Q: What is the target?

A: It is a DUF2170 family protein from Roseibium sp. RKSG952, or possibly one domain of it.

Q: Here is the target sequence: MTTVSTPWAAQTLKTAIESCEDLLPGEFTCEALGESALEVTVEAAGDLKLYVGITGEQIVTSTLLWARDEQENPEGFEATMLRNHKELLPLCALGIKEINGREYYELFGSMSSRSVLASVITEFRTIANNAIEMAKDLHPSKQLAA

And here is the starting minibinder, 78 residues long: SIKVLDSSGNEINFEDLSEDTRRLIREIVERFRGRRYKITVRVDEKTNEVVVAVEVDGDVYIYILTPEEVFEIHFRLR

A model of the two together, with the target as the first chain:
Amino acid sequence: MTTVSTPWAAQTLKTAIESCEDLLPGEFTCEALGESALEVTVEAAGDLKLYVGITGEQIVTSTLLWARDEQENPEGFEATMLRNHKELLPLCALGIKEINGREYYELFGSMSSRSVLASVITEFRTIANNAIEMAKDLHPSKQLAA
Amino acid sequence: SIKVLDSSGNEINFEDLSEDTRRLIREIVERFRGRRYKITVRVDEKTNEVVVAVEVDGDVYIYILTPEEVFEIHFRLR
Repeated sequence: MTTVSTPWAAQTLKTAIESCEDLLPGEFTCEALGESALEVTVEAAGDLKLYVGITGEQIVTSTLLWARDEQENPEGFEATMLRNHKELLPLCALGIKEINGREYYELFGSMSSRSVLASVITEFRTIANNAIEMAKDLHPSKQLAA
Repeated sequence: SIKVLDSSGNEINFEDLSEDTRRLIREIVERFRGRRYKITVRVDEKTNEVVVAVEVDGDVYIYILTPEEVFEIHFRLR
């Protein structure tokens, strides 16, 4: 038994990321929001925010894309993504989340809260890269708030 | 039961937040009346963005408050 895996919590994951020398400087800036939530800023992706929920069994990472009502032909887009996202979106999935009466696309992924740090870092990098590629391919505004 | 952080992660007083921000946070807290919760608030003074994380019953709700809109992300992680 080489390791006893302890599940991540927000602070332990933050500390591990901040201590990881394999990251680019400023690649991920983390802020723990209590024991169960982490806000990750991806500087190289235009300060993209990843929101991370962490419990005893899983880590769920989510980033918000754009409102469904801003998408041309949303039903066709969704059908295409559902048929293809295994190949198009490694390590994550496209979802729809209703927020305050309005639907938004999100990219999300989940993994065991006992995953090694390298897997968590890969997940964050991959979700961020997928978000960039989706924004580019769909020609949305670079500024989602406008 | 509410912890407020500035953009550097330093704890600040809830009473130091703007009146509008305090009102929105109170509205969020009201949604969880009678439940055992913990709330962490992070304020970004440059963008006026406020992130509110509510931990309750093994779930996490994250509210993102911008000057224009309120976004909610719910993680049901059990």

Where do they meet?

A: The binder's strands lie against a site made mostly of strands. The target offers nonpolar surface at L33, Y51, V60, L64 and I99, along with charged groups at E35, E39 and R102. All structures and outcomes here are computed predictions, not measurements. Each design edits the best binder so far, the incumbent, and is compared with it.

Q: What does T40E+E49F do?

A: Binder T40, on strand 1, rests on target L33 and hydrogen-bonds to the G34 backbone. Binder E49, on strand 2, grazes target K49 and Y51. The design ranks lower and is dropped. It has no reliable pose, so contacts cannot explain the result, and neither edit can be singled out.

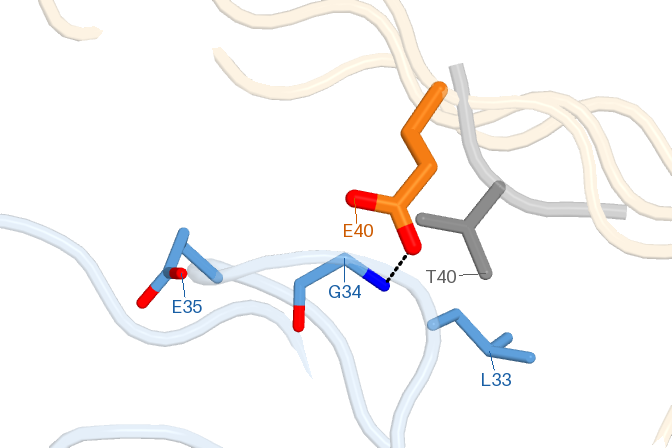
T40E is shown with target L33, G34 and E35, with the old side chain gray, the new one orange and target residues blue. In every panel, a dashed line is a polar contact in that particular model; the text goes by what most predictions agree on, which may be fewer bonds.

Q: What about F75L+R76E?

A: Binder F75, on strand 4, spreads across target Y51, V52, G53, V60 and S62, while R76, in the following loop, brushes target Q58. The pair is predicted to be tolerated, without gain, so the incumbent stays. Leucine keeps only target G53 and V60, and binder L77 loses its backbone hydrogen bond to target T55. Glutamate still just brushes Q58, so the contacts do not explain why these losses cost nothing.

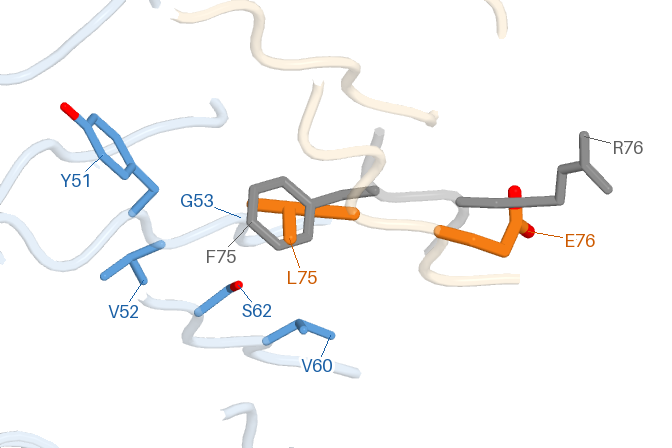
F75L+R76E is shown with target Y51, V52, G53, V60 and S62.

Q: And L77H?

A: Binder L77, in the terminal loop, lies against target G53, I54, T55 and V60. Predicted affinity rises, and the edit is kept. Histidine settles on target T55 and G56. The backbones of binder R76 and R78 now hydrogen-bond to target T55, which binder V60 also touches. The benefit probably comes from a better-seated tail.

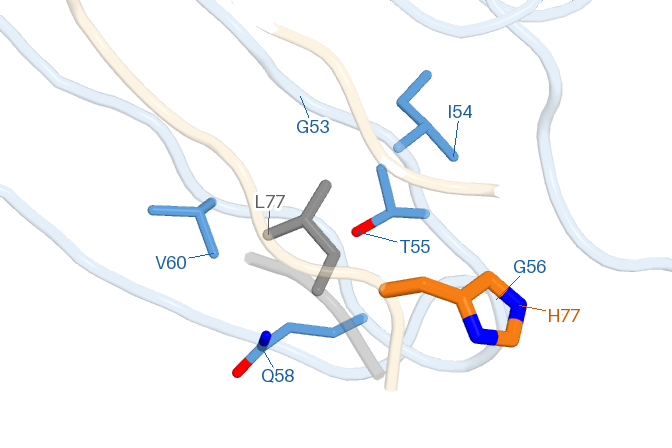
L77H is shown with target G53, I54, T55, G56, Q58 and V60.

Q: How does G9T fare?

A: Binder G9, in a loop, only just reaches target E31. The design ranks about level and is set aside. Threonine makes fuller contact with E31, but that seems to be worth little.

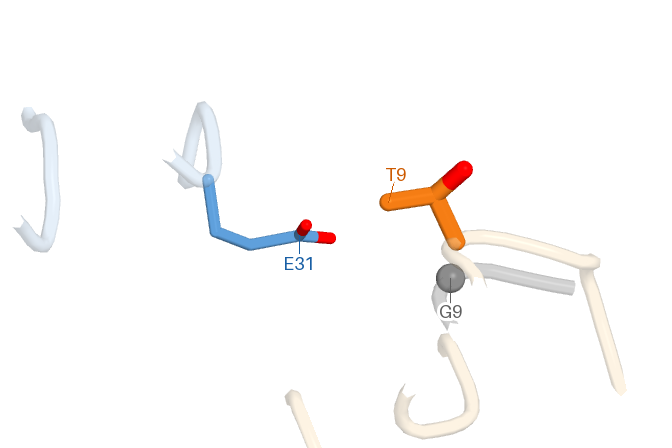
G9T is shown beside target E31.

Q: What happens with R78Y?

A: The binder's terminal R78 forms backbone-to-backbone hydrogen bonds with target T55 and E57 and leans on Q58. This design is more likely to bind, by the model, and becomes the incumbent. Tyrosine retains those contacts and adds packing against target E57, so its ring may steady the backbone pairing. Elsewhere, binder R42 is no longer close to the like-charged target K49.

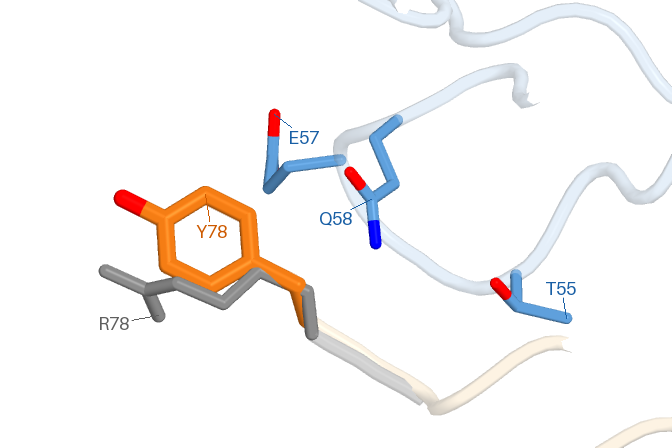
R78Y is shown with target T55, E57 and Q58.

Q: And G58T+I73K?

A: Binder G58, in a loop, skims target T55, and I73, on binder strand 4, sits against target Y51. Predicted affinity falls, so neither edit is kept. Threonine still only skims T55. Lysine keeps Y51 and adds a hydrogen bond to target S62 and a salt bridge to E106. However, binder F75 loses target Y51 and S62, and binder R76 loses a backbone hydrogen bond to target Q58. A charge here may disturb neighboring packing, though G58T could also contribute.

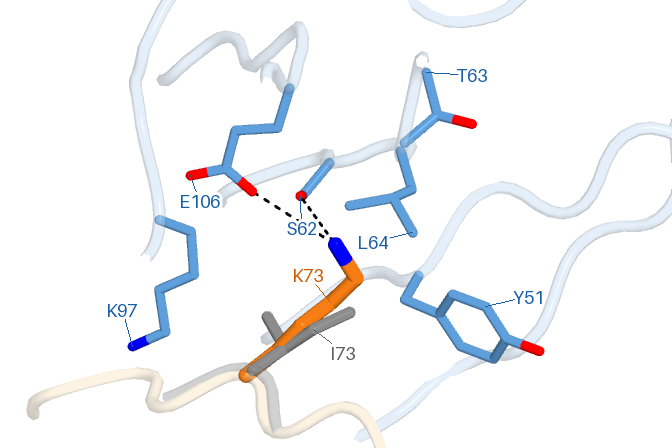
I73K is shown with target Y51, S62, T63, L64, K97 and E106.

Q: What about E72D+I73H?

A: On binder strand 4, the E72 backbone hydrogen-bonds to target K97, while I73 contacts target Y51. Predicted affinity is about unchanged, and the incumbent stands. The pose shifts, leaving both new residues largely out of contact. Binder E69 loses its links to target R102 and Y104, and binder F71 leaves target L64. New contacts may compensate, including a salt bridge from binder D44 to target K49 and a backbone hydrogen bond from binder I62 to target K97.

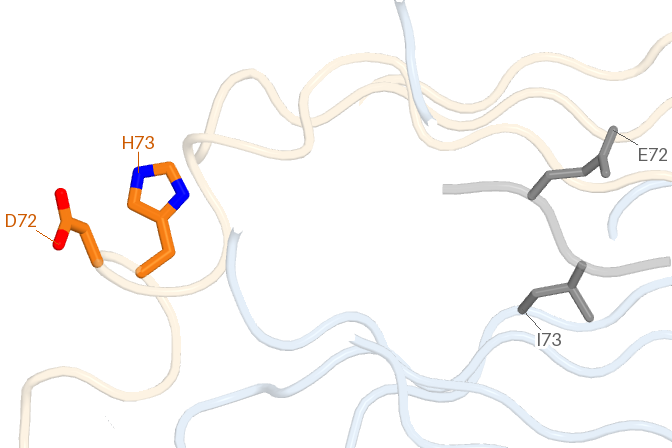
E72D+I73H is shown with the old binder laid onto the new pose and no target residue near enough to draw.

Q: How does S7I+V50T do?

A: Neither binder S7, in a loop, nor V50, on strand 2, touches the target consistently. The pair is predicted to be advantageous and is carried forward. Isoleucine lightly meets target E31, A32 and L33, threonine makes no stable contact, and binder T40 loses its hydrogen bond to target G34. These small changes do not explain the gain or show which edit supplies it.

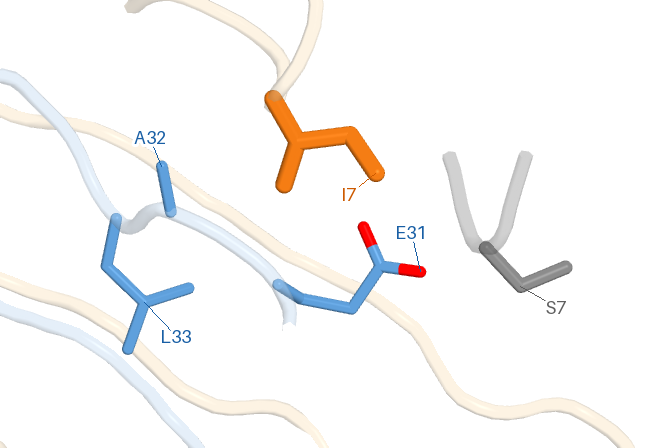
S7I is shown with target E31, A32 and L33, with the old binder laid onto the new pose.

Q: And I62V?

A: Binder I62, on strand 3, touches target A37 and Y51. The edit is predicted to be tolerated, but is not adopted. The shorter valine holds only Y51, while binder V60 picks up target A37, plausibly making up the difference.

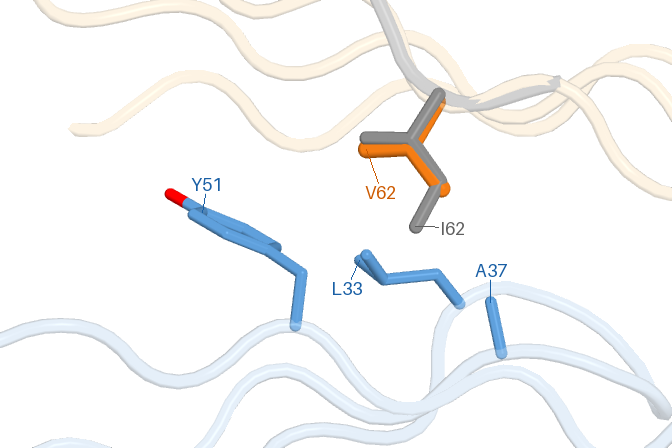
I62V is shown with target L33, A37 and Y51.

Q: What does E72L do?

A: In the incumbent, binder E72 has only glancing contact with target K97 and I99. The ranking hardly moves, and glutamate stays. Leucine engages them no more closely, which suggests that a nonpolar side chain has little to bury here.

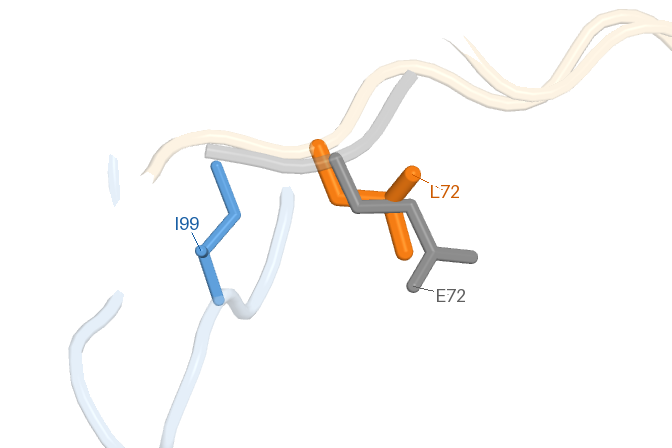
E72L is shown beside target I99.

Q: And D59G+E72Y?

A: Binder D59, on strand 3, grazes target T55, as binder E72 does target K97 and I99. Predicted affinity falls sharply, and the pair is discarded. Both new residues keep those faint contacts. Binder R76 loses its backbone hydrogen bond to target Q58, while binder T40 regains its bond to target G34. That hardly explains so large a drop. Glycine may loosen the strand, but its effect is not isolated.

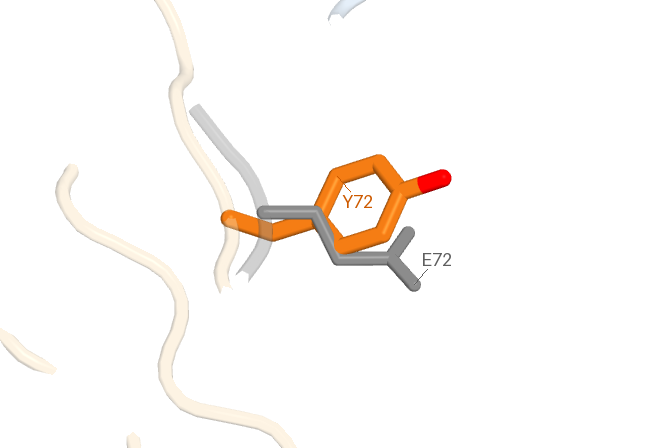
E72Y is shown with no target residue near enough to draw.

Q: What about E69S?

A: From a loop, binder E69 forms a salt bridge with target R102 and a hydrogen bond with Y104. The edit is predicted to be damaging and is not kept. Serine makes no lasting target contact, probably because it lacks both the reach and the charge.

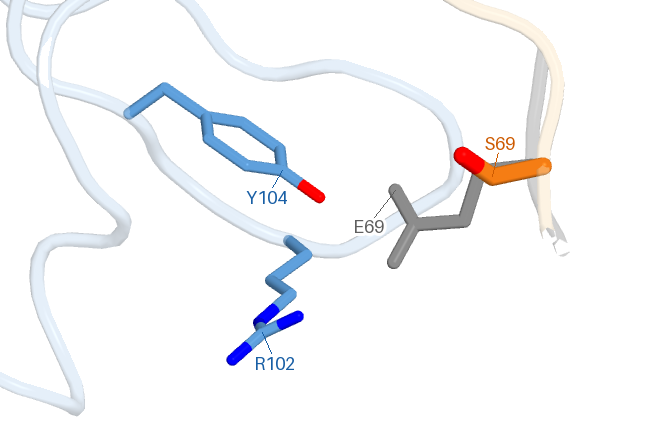
E69S is shown with target R102 and Y104.

Q: How does V51I fare?

A: Binder V51, on strand 2, lightly touches target L33, E39 and Y51. The design ranks lower, so valine stays. Isoleucine presses on L33, but binder R42 swaps its salt bridge from target E39 to E31. Binder E55 also loses its packing against target G34 and its bond to the S36 backbone. The extra bulk seems to unsettle nearby contacts.

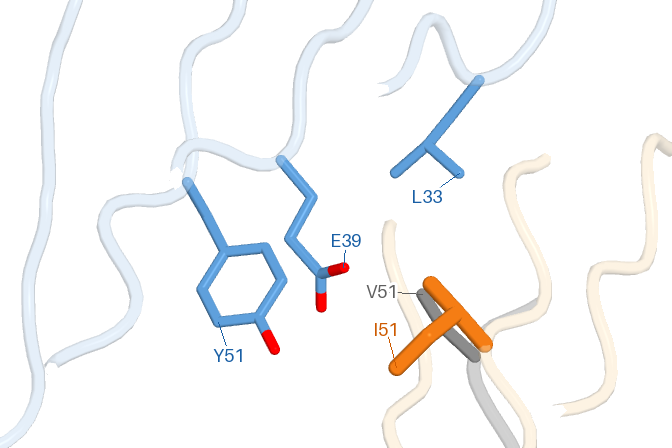
V51I is shown with target L33, E39 and Y51.

Q: And E55Y?

A: Binder E55, on strand 2, nestles against the target's G34–S36 loop. Despite the like charge of target E35, it hydrogen-bonds to the E35 and S36 backbones and the S36 side chain. The design is less likely to bind, by the model, and is dropped. Tyrosine merely rests on S36, suggesting that those hydrogen bonds outweigh the repulsion.

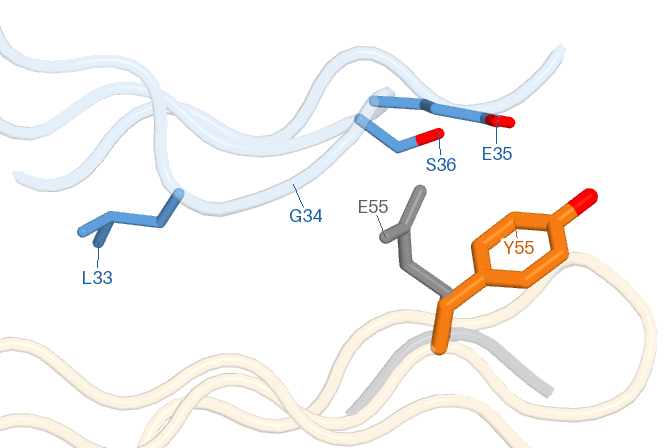
E55Y is shown with target L33, G34, E35 and S36.

Q: What happens with A53M+F75Y?

A: Binder A53, on strand 2, touches target L33, and binder F75 covers target Y51, V52, G53, V60 and S62. The design ranks far lower, leaving the incumbent in place. Methionine reaches target L33, G34 and A37, while binder R42 loses target L33 and binder E55 loses part of its hold on the target loop. Tyrosine hydrogen-bonds to target S62 and the Y51 backbone, but packs only against G53 and V60. Crowding by methionine, a hydroxyl in a largely nonpolar patch, or both could be responsible.

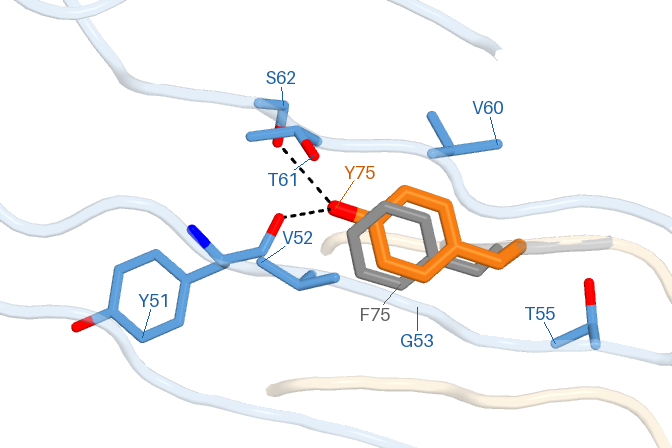
F75Y is shown with target Y51, V52, G53, T55, V60, T61 and S62.

Q: What does K38Y do?

A: Binder K38, on strand 1, forms a salt bridge with target E35. Predicted affinity falls, so lysine stays. Tyrosine finds no steady partner, and the likely cost is removing a positive charge near an acidic residue with nothing in return.

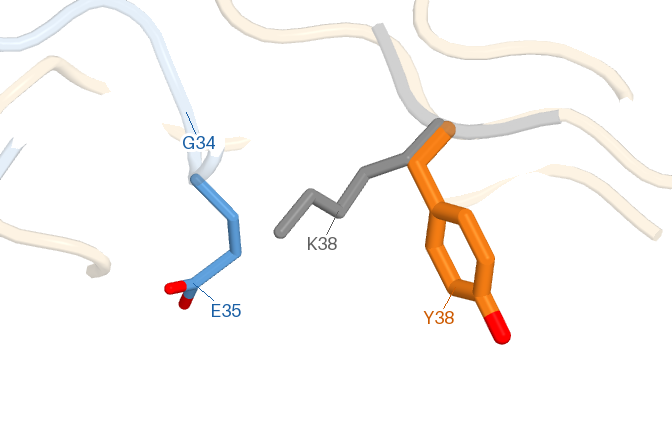
K38Y is shown with target G34 and E35.

Q: And R42N+I73L?

A: Binder R42, on strand 1, contacts target E31 and L33 and forms a salt bridge with E39, but in the incumbent lies near the positive target K49. Binder I73 rests on target Y51. The design ranks higher and becomes the incumbent. Asparagine keeps L33 and hydrogen-bonds to E39 without the charge conflict, while leucine spans target Y51 and L64. Binder V51 closes onto target L33, though binder K38 loses its salt bridge. Less repulsion or broader packing could explain the gain, but neither edit is tested alone.

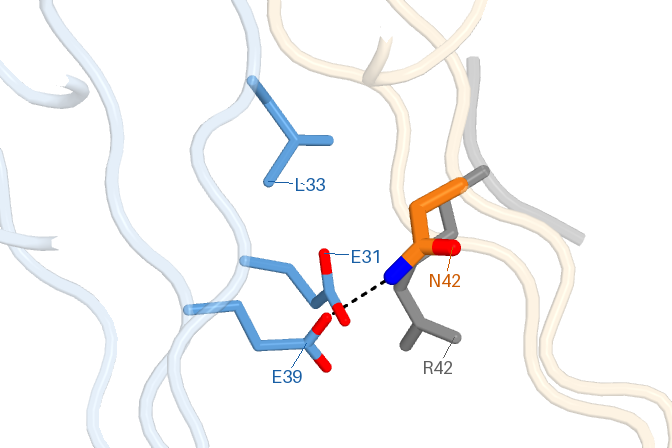
R42N is shown with target E31, L33 and E39.

Q: What about F75L by itself?

A: Binder F75 still covers target Y51, V52, G53, V60 and S62. The edit is predicted to be damaging and is not adopted. Leucine keeps G53 and V60 but trades the rest for target I54, T55 and Q58. Binder I62, V70 and H77 lose contacts with target Y51, N100 and T55, respectively, and new polar links from binder D44 and E49 apparently fail to compensate. The ring may help seat the wider interface. Since F75L+R76E is tolerated in the starting binder, the cost seems to depend on the surrounding sequence.

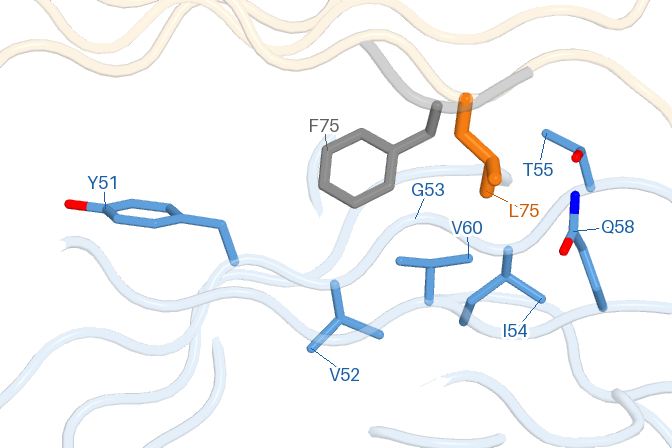
F75L is shown with target Y51, V52, G53, I54, T55, Q58 and V60.

Q: Which design is best overall?

A: The one carrying S7I+R42N+V50T+I73L+L77H+R78Y, which ranks far higher than the start. Its sequence is: SIKVLDISGNEINFEDLSEDTRRLIREIVERFRGRRYKITVNVDEKTNETVVAVEVDGDVYIYILTPEEVFELHFRHY

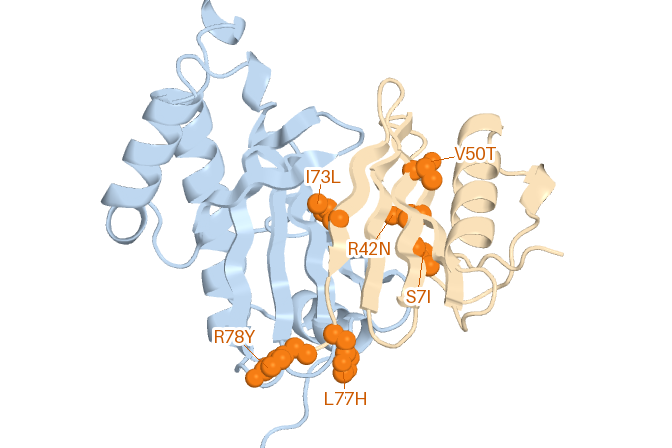
The whole final complex is shown with the target pale blue, the binder pale orange and side chains that differ from the start as orange spheres.

Q: What does this target want from a binder?

A: The predictions favor a nonpolar center. Small side chains at binder V51 and A53 fit against target L33, while binder I62, I64, L73 and F75 gather around target Y51. Binder F71 covers target L64, I99 and Y104.

Around that center, they favor glutamate at binder 55 for the target's G34–S36 loop, glutamate at binder 69 for target R102 and Y104, and lysine over tyrosine at binder 38. A neutral hydrogen-bonding residue at binder 42 suits target E39, at least alongside I73L. They also favor histidine and tyrosine at binder 77 and 78, with the tail's backbone bonding to target T55, E57 and Q58.

They disfavor extra bulk at binder 51, the loss of either glutamate's polar contacts, and shrinking F75 in the final sequence. Paired edits also cast doubt on binder M53, G59, K73 and Y75. An added contact is seldom predicted to pay when it dislodges neighboring ones.